The target is FAD assembly factor SdhE from Neisseriales: MSELIDPIEKKRVRWRSRRGLLELDLVLTRFLAERYDQLTPDEFAAYVRILDLPDTEFLELVNGKVETDDVTLAPIVAMLRSV

The starting binder is a nanobody, numbered sequentially along its chain: QVQLVETGGGLVQPGGSLRLSCTASGFSFSFYDMNWVRQAPGKGLEWLSSISYNGATTTYADSVKGRFTISRDNAKNTLYLQMNSLQPDDTAVYFCARPKRIGGSSELAYWGQGTQVTVSS

Co-folded model of the target and the binder:
């Protein structure tokens, strides 16, 4: 399943994961090292979507100030909170 | 700051049509389900319709099913309500509203100021 993810897209998404906000970048660095290469295609798509959030909204979701009921985002949010 | 601004209200004759717009700013519009709610004179709030963040799922109150169509354009951060076959009891202030949570649909936390729709001959 993870082998179905386009390698060019995986490289682009790694690049997009560098945000320039220290607290967020620390989380994303650990996520990229620990969980990123094991994402299923559905989990990868959810991560790509969440990267569209501006840094402040993204950080608030990661640190629990904002919650989600979206069943497709919830697994990625849980991973980001656990690293 | 979350802002929702409704436009497109006005006076229309029975049987007529109007299209309402709601322009969103201050949040990531494409992440939230969106809603239309109305308040008739002297009455409580009535939920009318919801649309999912990507537009794929729509739901309607029985009172407007078949007459009203909710839609969204995420590139324009705009929510729409097409209202057809309007009757005098559709007279109300119409609000767009956003849930508190991404993926939530029931706890409406942010509201526009509303736009008046009046159906009268």
């Amino acid at each position: 399943m993870s082998e179905l993810i386009d390698p060019i897209e995986k490289k682009r998404v790694r690049w997009r994961s560098r945000r320039g906000l220290l607290e967020l970048d620390l989380v994303l660095t650990r996520f990229l090292a620990e969980r990123y290469d094991q994402l299923t295609p559905d989990e990868f798509a959810a991560y790509v979507r969440i990267l569209d959030l501006p840094d402040t909204e993204f950080l608030e979701l990661v640190n629990g100030k904002v919650e989600t009921d979206d069943v497709t985002l919830a697994p990625i949010v849980a991973m980001l909170r656990s690293v | 700051q979350v802002q929702l601004v409704e436009t497109g209200g006005g006076l229309v004759q029975p049987g007529g049509s109007l299209r309402l717009s709601c322009t969103a700013s201050g949040f990531s519009f494409s992440f939230y389900d969106m809603n239309w709610v109305r308040q008739a004179p002297g009455k409580g709030l009535e939920w009318l319709s919801s649309i999912s963040y990507n537009g794929a799922t729509t739901t309607y109150a029985d009172s407007v099913k078949g007459r009203f169509t909710i839609s969204r354009d995420n590139a324009k951060n705009t929510l729409y309500l097409q209202m057809n076959s309007l009757q005098p009891d559709d007279t109300a202030v119409y609000f767009c509203a956003r849930p508190k949570r991404i993926g939530g649909s029931s706890e409406l936390a942010y509201w526009g100021q509303g736009t008046q729709v009046t159906v009268s001959s």

All structures and binding outcomes here are computed predictions, not measurements.

## Candidate 1

How does the binder with S28P and F31Y compare with the starting design?

Result: It is predicted to bind more weakly, so the start remains the working design. In the binder's CDR1 loop, S28 hydrogen-bonds to target E57, partly through its backbone, and F31 rests against target R49, I50, D52 and L53. The variant has no reliable pose. Proline lacks a backbone NH and tyrosine adds a hydroxyl, so either could disturb this patch.

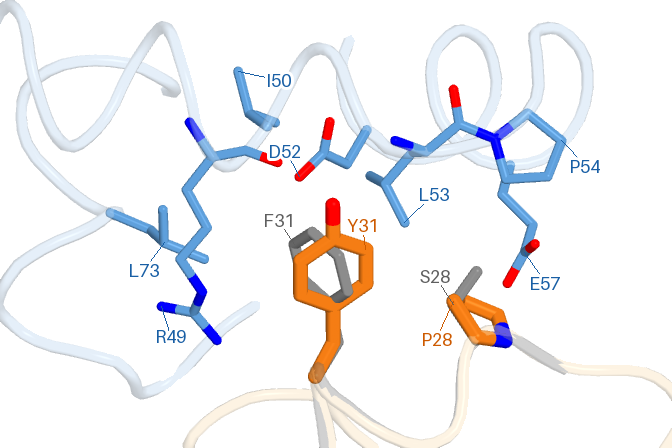
F31Y and S28P overlaid on the earlier pose near target R49, L53 and E57, with old side chains gray, new ones orange and target residues blue. The close-ups each come from a single predicted structure, whose polar contacts are dashed; a bond that most other predictions lack is treated as absent in the text.

## Candidate 2

Do Y53W and R101Y enhance binding?

Result: No, predicted binding falls, and both are dropped. Binder Y53 in CDR2 leans on target R49, while R101 in CDR3 contacts target E67 and forms a salt bridge with D69. The new contacts are uncertain, but a bulkier ring at either site or the lost charge could be responsible.

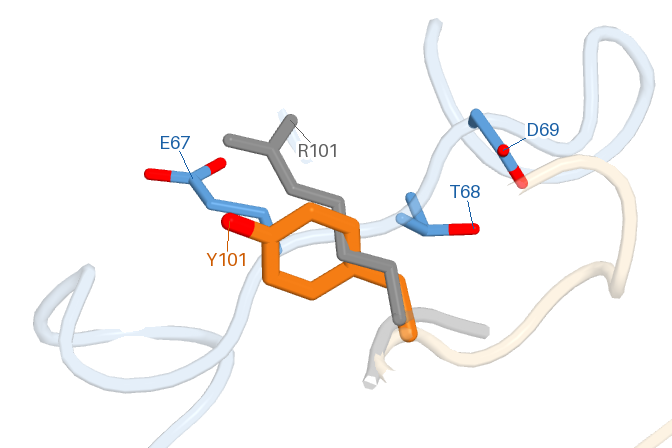
R101Y beside target E67, T68 and D69.

## Candidate 3

If the budget covers only improvements, does G103D qualify?

Result: It doesn't; computed binding goes down. Binder G103 grazes target D69 and D70. The variant cannot be placed confidently, though an aspartate would plausibly crowd or repel these acidic neighbours.

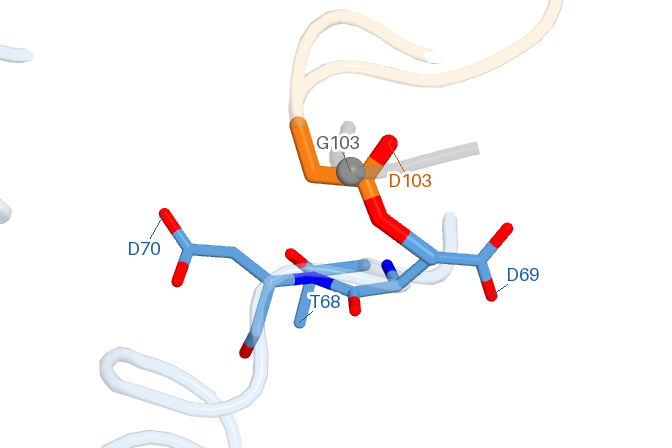
G103D near target T68, D69 and D70.

## Candidate 4

How does the S30N and A56G variant compare with the working design?

Result: It is predicted to bind more tightly, and both swaps carry forward. Binder position 30 only brushes target R49 before and after, and position 56 has no lasting target contact in either form. The contacts do not explain the gain.

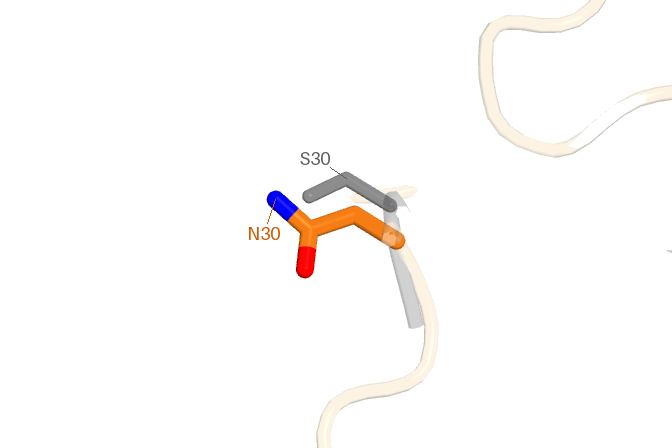
S30N, with no target residue close enough to draw.

## Candidate 5

Do N30R and Y53L strengthen binding?

Result: No, predicted binding drops sharply, and neither is kept. No dependable pose emerges. Arginine at binder position 30 may repel target R49, while leucine removes the aromatic ring that lies against that same residue.

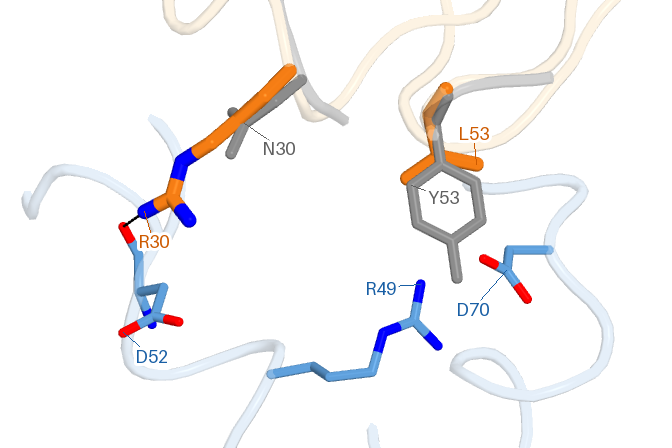
Y53L and N30R with target R49, D52 and D70.

## Candidate 6

With funds only for better binders, do F27H and S28G make the cut?

Result: They don't; modelled binding is far weaker. Binder F27 lightly touches target E57, and S28 hydrogen-bonds to it. The pair makes one side chain more polar and removes the other, but with no trustworthy pose, this candidate alone cannot show which matters.

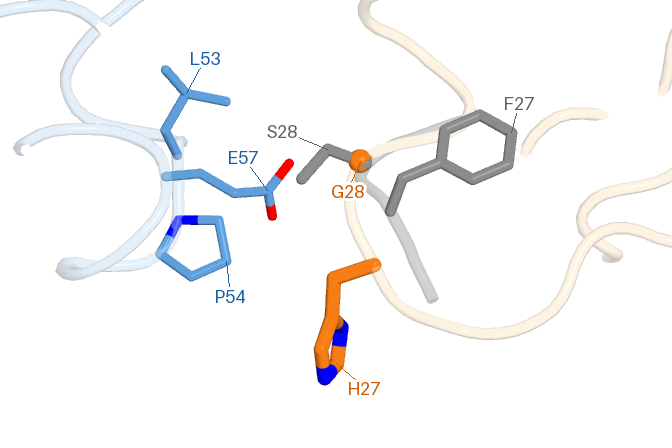
S28G and F27H overlaid on the earlier pose near target L53, P54 and E57.

## Candidate 7

How do R101S and I102L change binding?

Result: The variant is predicted to bind much more weakly and is set aside. In the working design, binder I102 makes backbone hydrogen bonds with target E67, T68 and D69, next to the R101 salt bridge. The variant's placement is unresolved. Serine may be too short to reach this target loop, and leucine's different branching may disturb the backbone pairing.

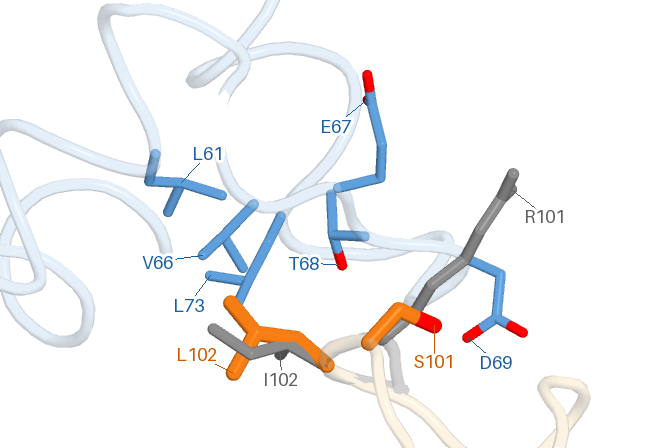
I102L and R101S with target L61, V66, E67, T68 and D69.

## Candidate 8

Does S28M enhance binding?

Result: No, it greatly reduces predicted binding and is discarded. The binder's small serine hydrogen-bonds to target E57, whereas the methionine variant finds no convincing pose. A long side chain probably fits poorly where the backbone approaches the target so closely.

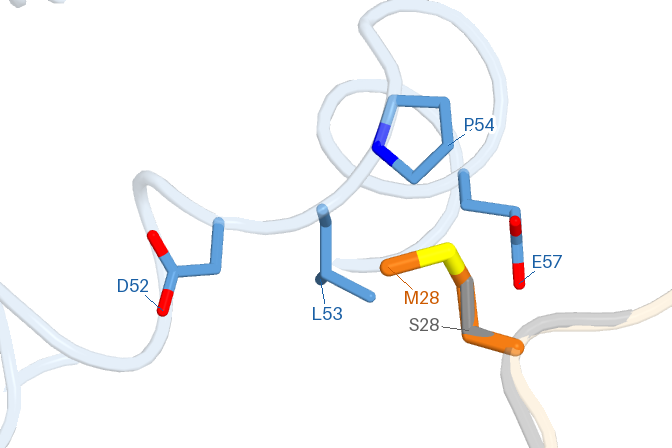
S28M overlaid on the earlier pose near target D52, L53, P54 and E57.

## Candidate 9

Do F31E and R101L earn a place on a budget reserved for gains?

Result: They don't; computed binding falls steeply, leaving no clear pose. Glutamate replaces the binder's ring with a charge near target I50, L53 and acidic D52, and leucine cannot form a polar bond to target D69. Either could account for the loss.

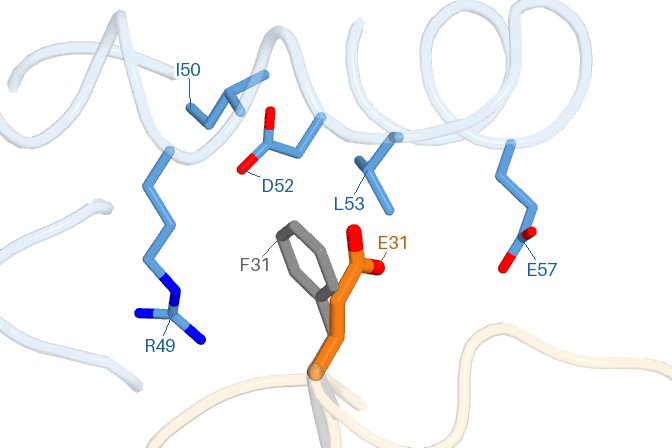
F31E overlaid on the earlier pose near target R49, I50, D52 and L53.

## Candidate 10

How does S28G alone compare with the working design?

Result: It is predicted to bind far more tightly and becomes the working design. Glycine gives up the serine's side-chain hydrogen bond to target E57 but keeps the backbone one. Binder Y32 gains a hydrogen bond to E57, F31 reaches target L73, and R101 adds packing against target D69.

Removing the side chain may let the binder settle closer. Candidate 6 differs from this one only by F27H, which implicates histidine in that loss.

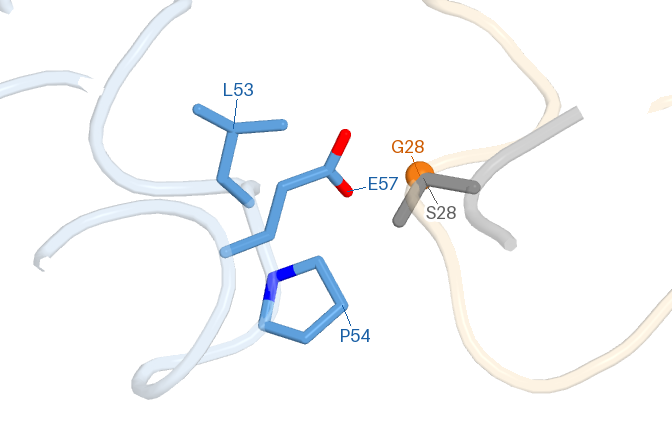
S28G beside target L53, P54 and E57.

## Candidate 11

Do D33N and R101N improve binding?

Result: Yes, predicted binding rises, and both carry forward. Binder N101 still lies against target E67 and D69, with a hydrogen bond to D69 replacing the salt bridge. Binder position 33 makes no steady contact either way, though removing its negative charge may suit this acidic surface. Neither swap can take sole credit.

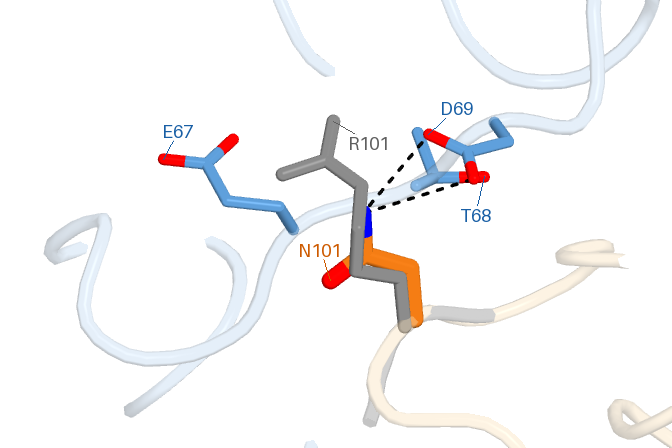
R101N beside target E67, T68 and D69.

## Candidate 12

If only improvements are funded, do F31I and Y32F qualify?

Result: They don't; predicted binding is much weaker, and the pose is uncertain. Isoleucine lacks the broad ring that spans the target patch from R49 to L73, and phenylalanine lacks the hydroxyl that lets binder Y32 bond to target E57. Both losses may contribute.

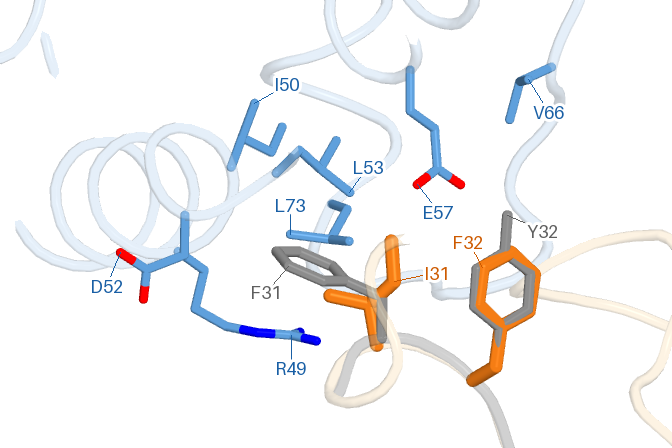
F31I and Y32F overlaid on the earlier pose near target I50, L53, E57 and L73.

## Candidate 13

How does the G28Y and G103Y variant bind relative to the working design?

Result: It is expected to bind far more weakly, so both glycines stay. Binder G28 bonds to target E57 through its backbone, and G103 skims target D69 and D70. Large rings may not fit at these sites, although no firm pose confirms a clash.

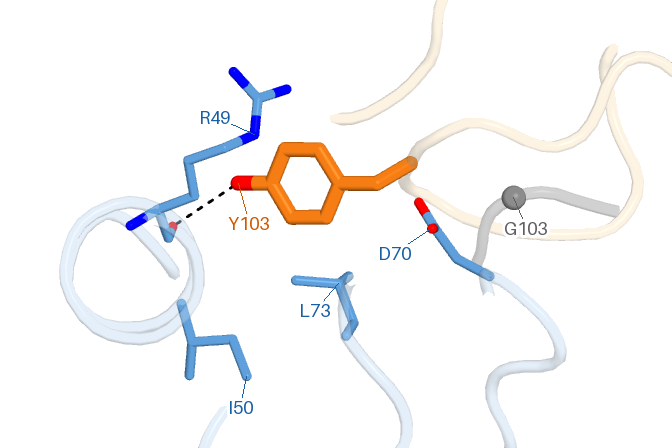
G103Y with target R49, I50, D70 and L73.

## Candidate 14

Do F27S and G103E enhance binding?

Result: No, modelled binding declines greatly, and both are rejected. The new contacts are unresolved. Binder F27 only grazes target P54 and E57, so its ring may mainly support CDR1, while glutamate at 103 could repel target D69 and D70.

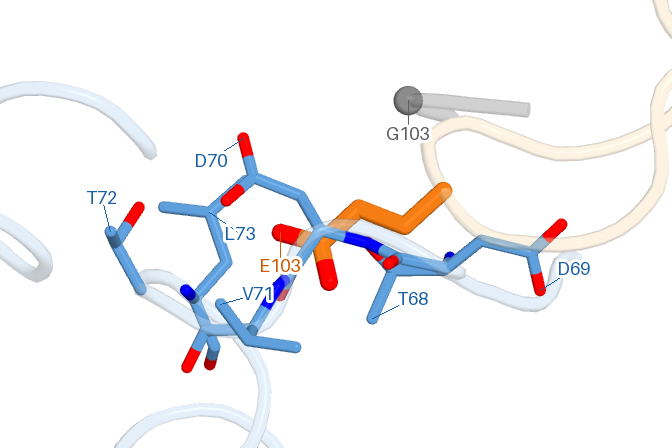
G103E overlaid on the earlier pose near target T68, D69, D70 and L73.

## Candidate 15

Would a budget limited to tighter binders cover F31M and G103Y?

Result: It wouldn't; predicted binding goes far down, with no reliable pose. Methionine may not reproduce the flat contact of binder F31 with target I50, L53 and L73, and tyrosine again adds bulk near target D69 and D70.

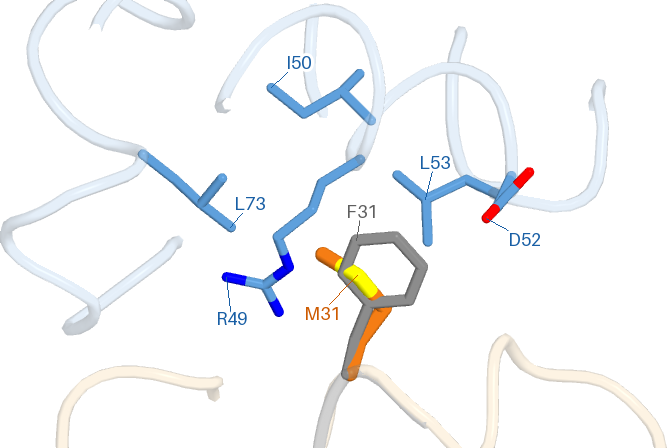
F31M overlaid on the earlier pose near target R49, I50, L53 and L73.

## Candidate 16

How do Y53H and G104E affect binding?

Result: The variant is predicted to bind much more weakly and is not kept. Its placement is uncertain. Histidine offers target R49 a smaller ring, and glutamate puts an acid where binder G104 brushes target D69, so either might hurt.

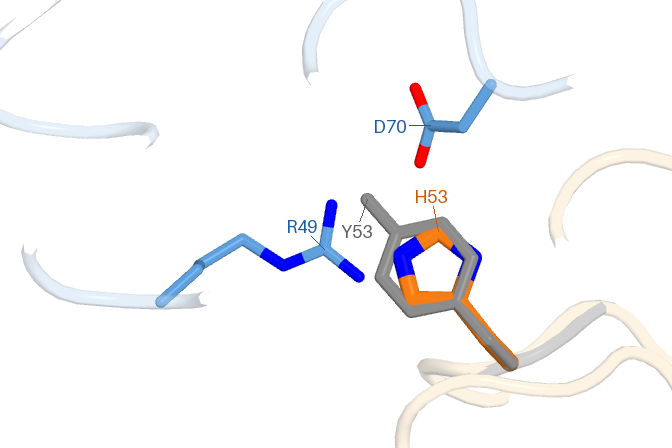
Y53H overlaid on the earlier pose near target R49 and D70.

## Candidate 17

Does G103A enhance binding?

Result: No, it reduces predicted binding, and glycine stays. Alanine presses against target D70, which glycine hardly touches, but binder I102 loses its backbone hydrogen bond to target T68. Even a methyl group appears to shift CDR3 at a cost that outweighs the added contact.

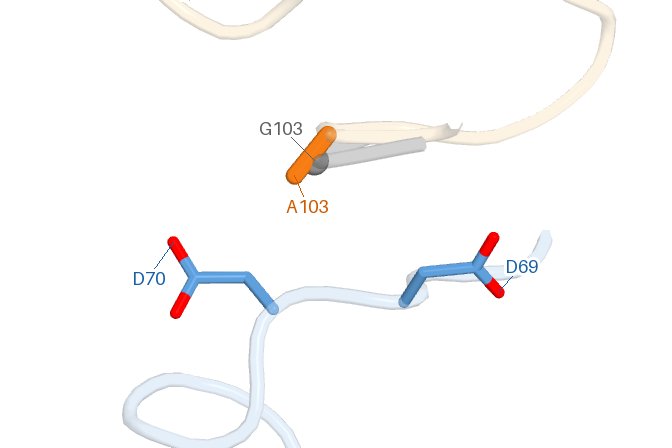
G103A beside target D69 and D70.

## The resulting design

Candidate 11 is the best overall, carrying S28G, S30N, D33N, A56G and R101N, and is predicted to bind far better than the start.

Its sequence is: QVQLVETGGGLVQPGGSLRLSCTASGFGFNFYNMNWVRQAPGKGLEWLSSISYNGGTTTYADSVKGRFTISRDNAKNTLYLQMNSLQPDDTAVYFCARPKNIGGSSELAYWGQGTQVTVSS

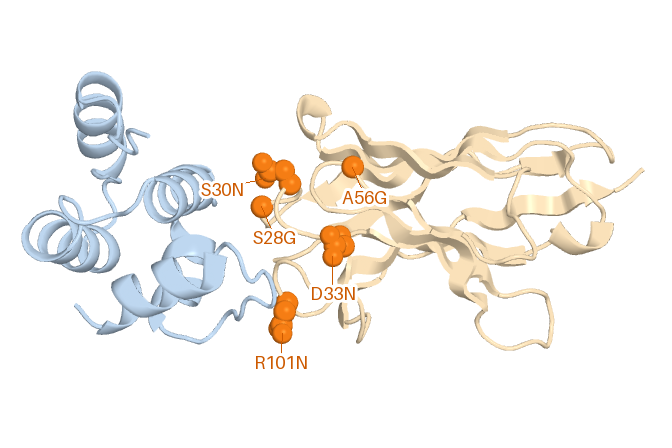
The final complex, with the target pale blue, the binder pale orange and side chains that differ from the start as orange spheres.

In CDR1, the predictions favor glycine at 28 and tyrosine at 32, both hydrogen-bonding to target E57, and phenylalanine at 31 against target R49, I50, D52, L53 and L73. In CDR2, they favor keeping Y53 on target R49. In CDR3, hydrophobic I102 nestles against target L53, L61, V66 and T68 while its backbone pairs with the E67 to D69 loop, and polar N101 bonds to target D69 without needing a charge.

The clearest things to avoid are bulk at binder position 28, a side chain at 103 and histidine in place of F27. Replacing F31, Y32, Y53 or I102, or adding an acid at 104, also looks unfavorable, though those predictions come only from paired swaps.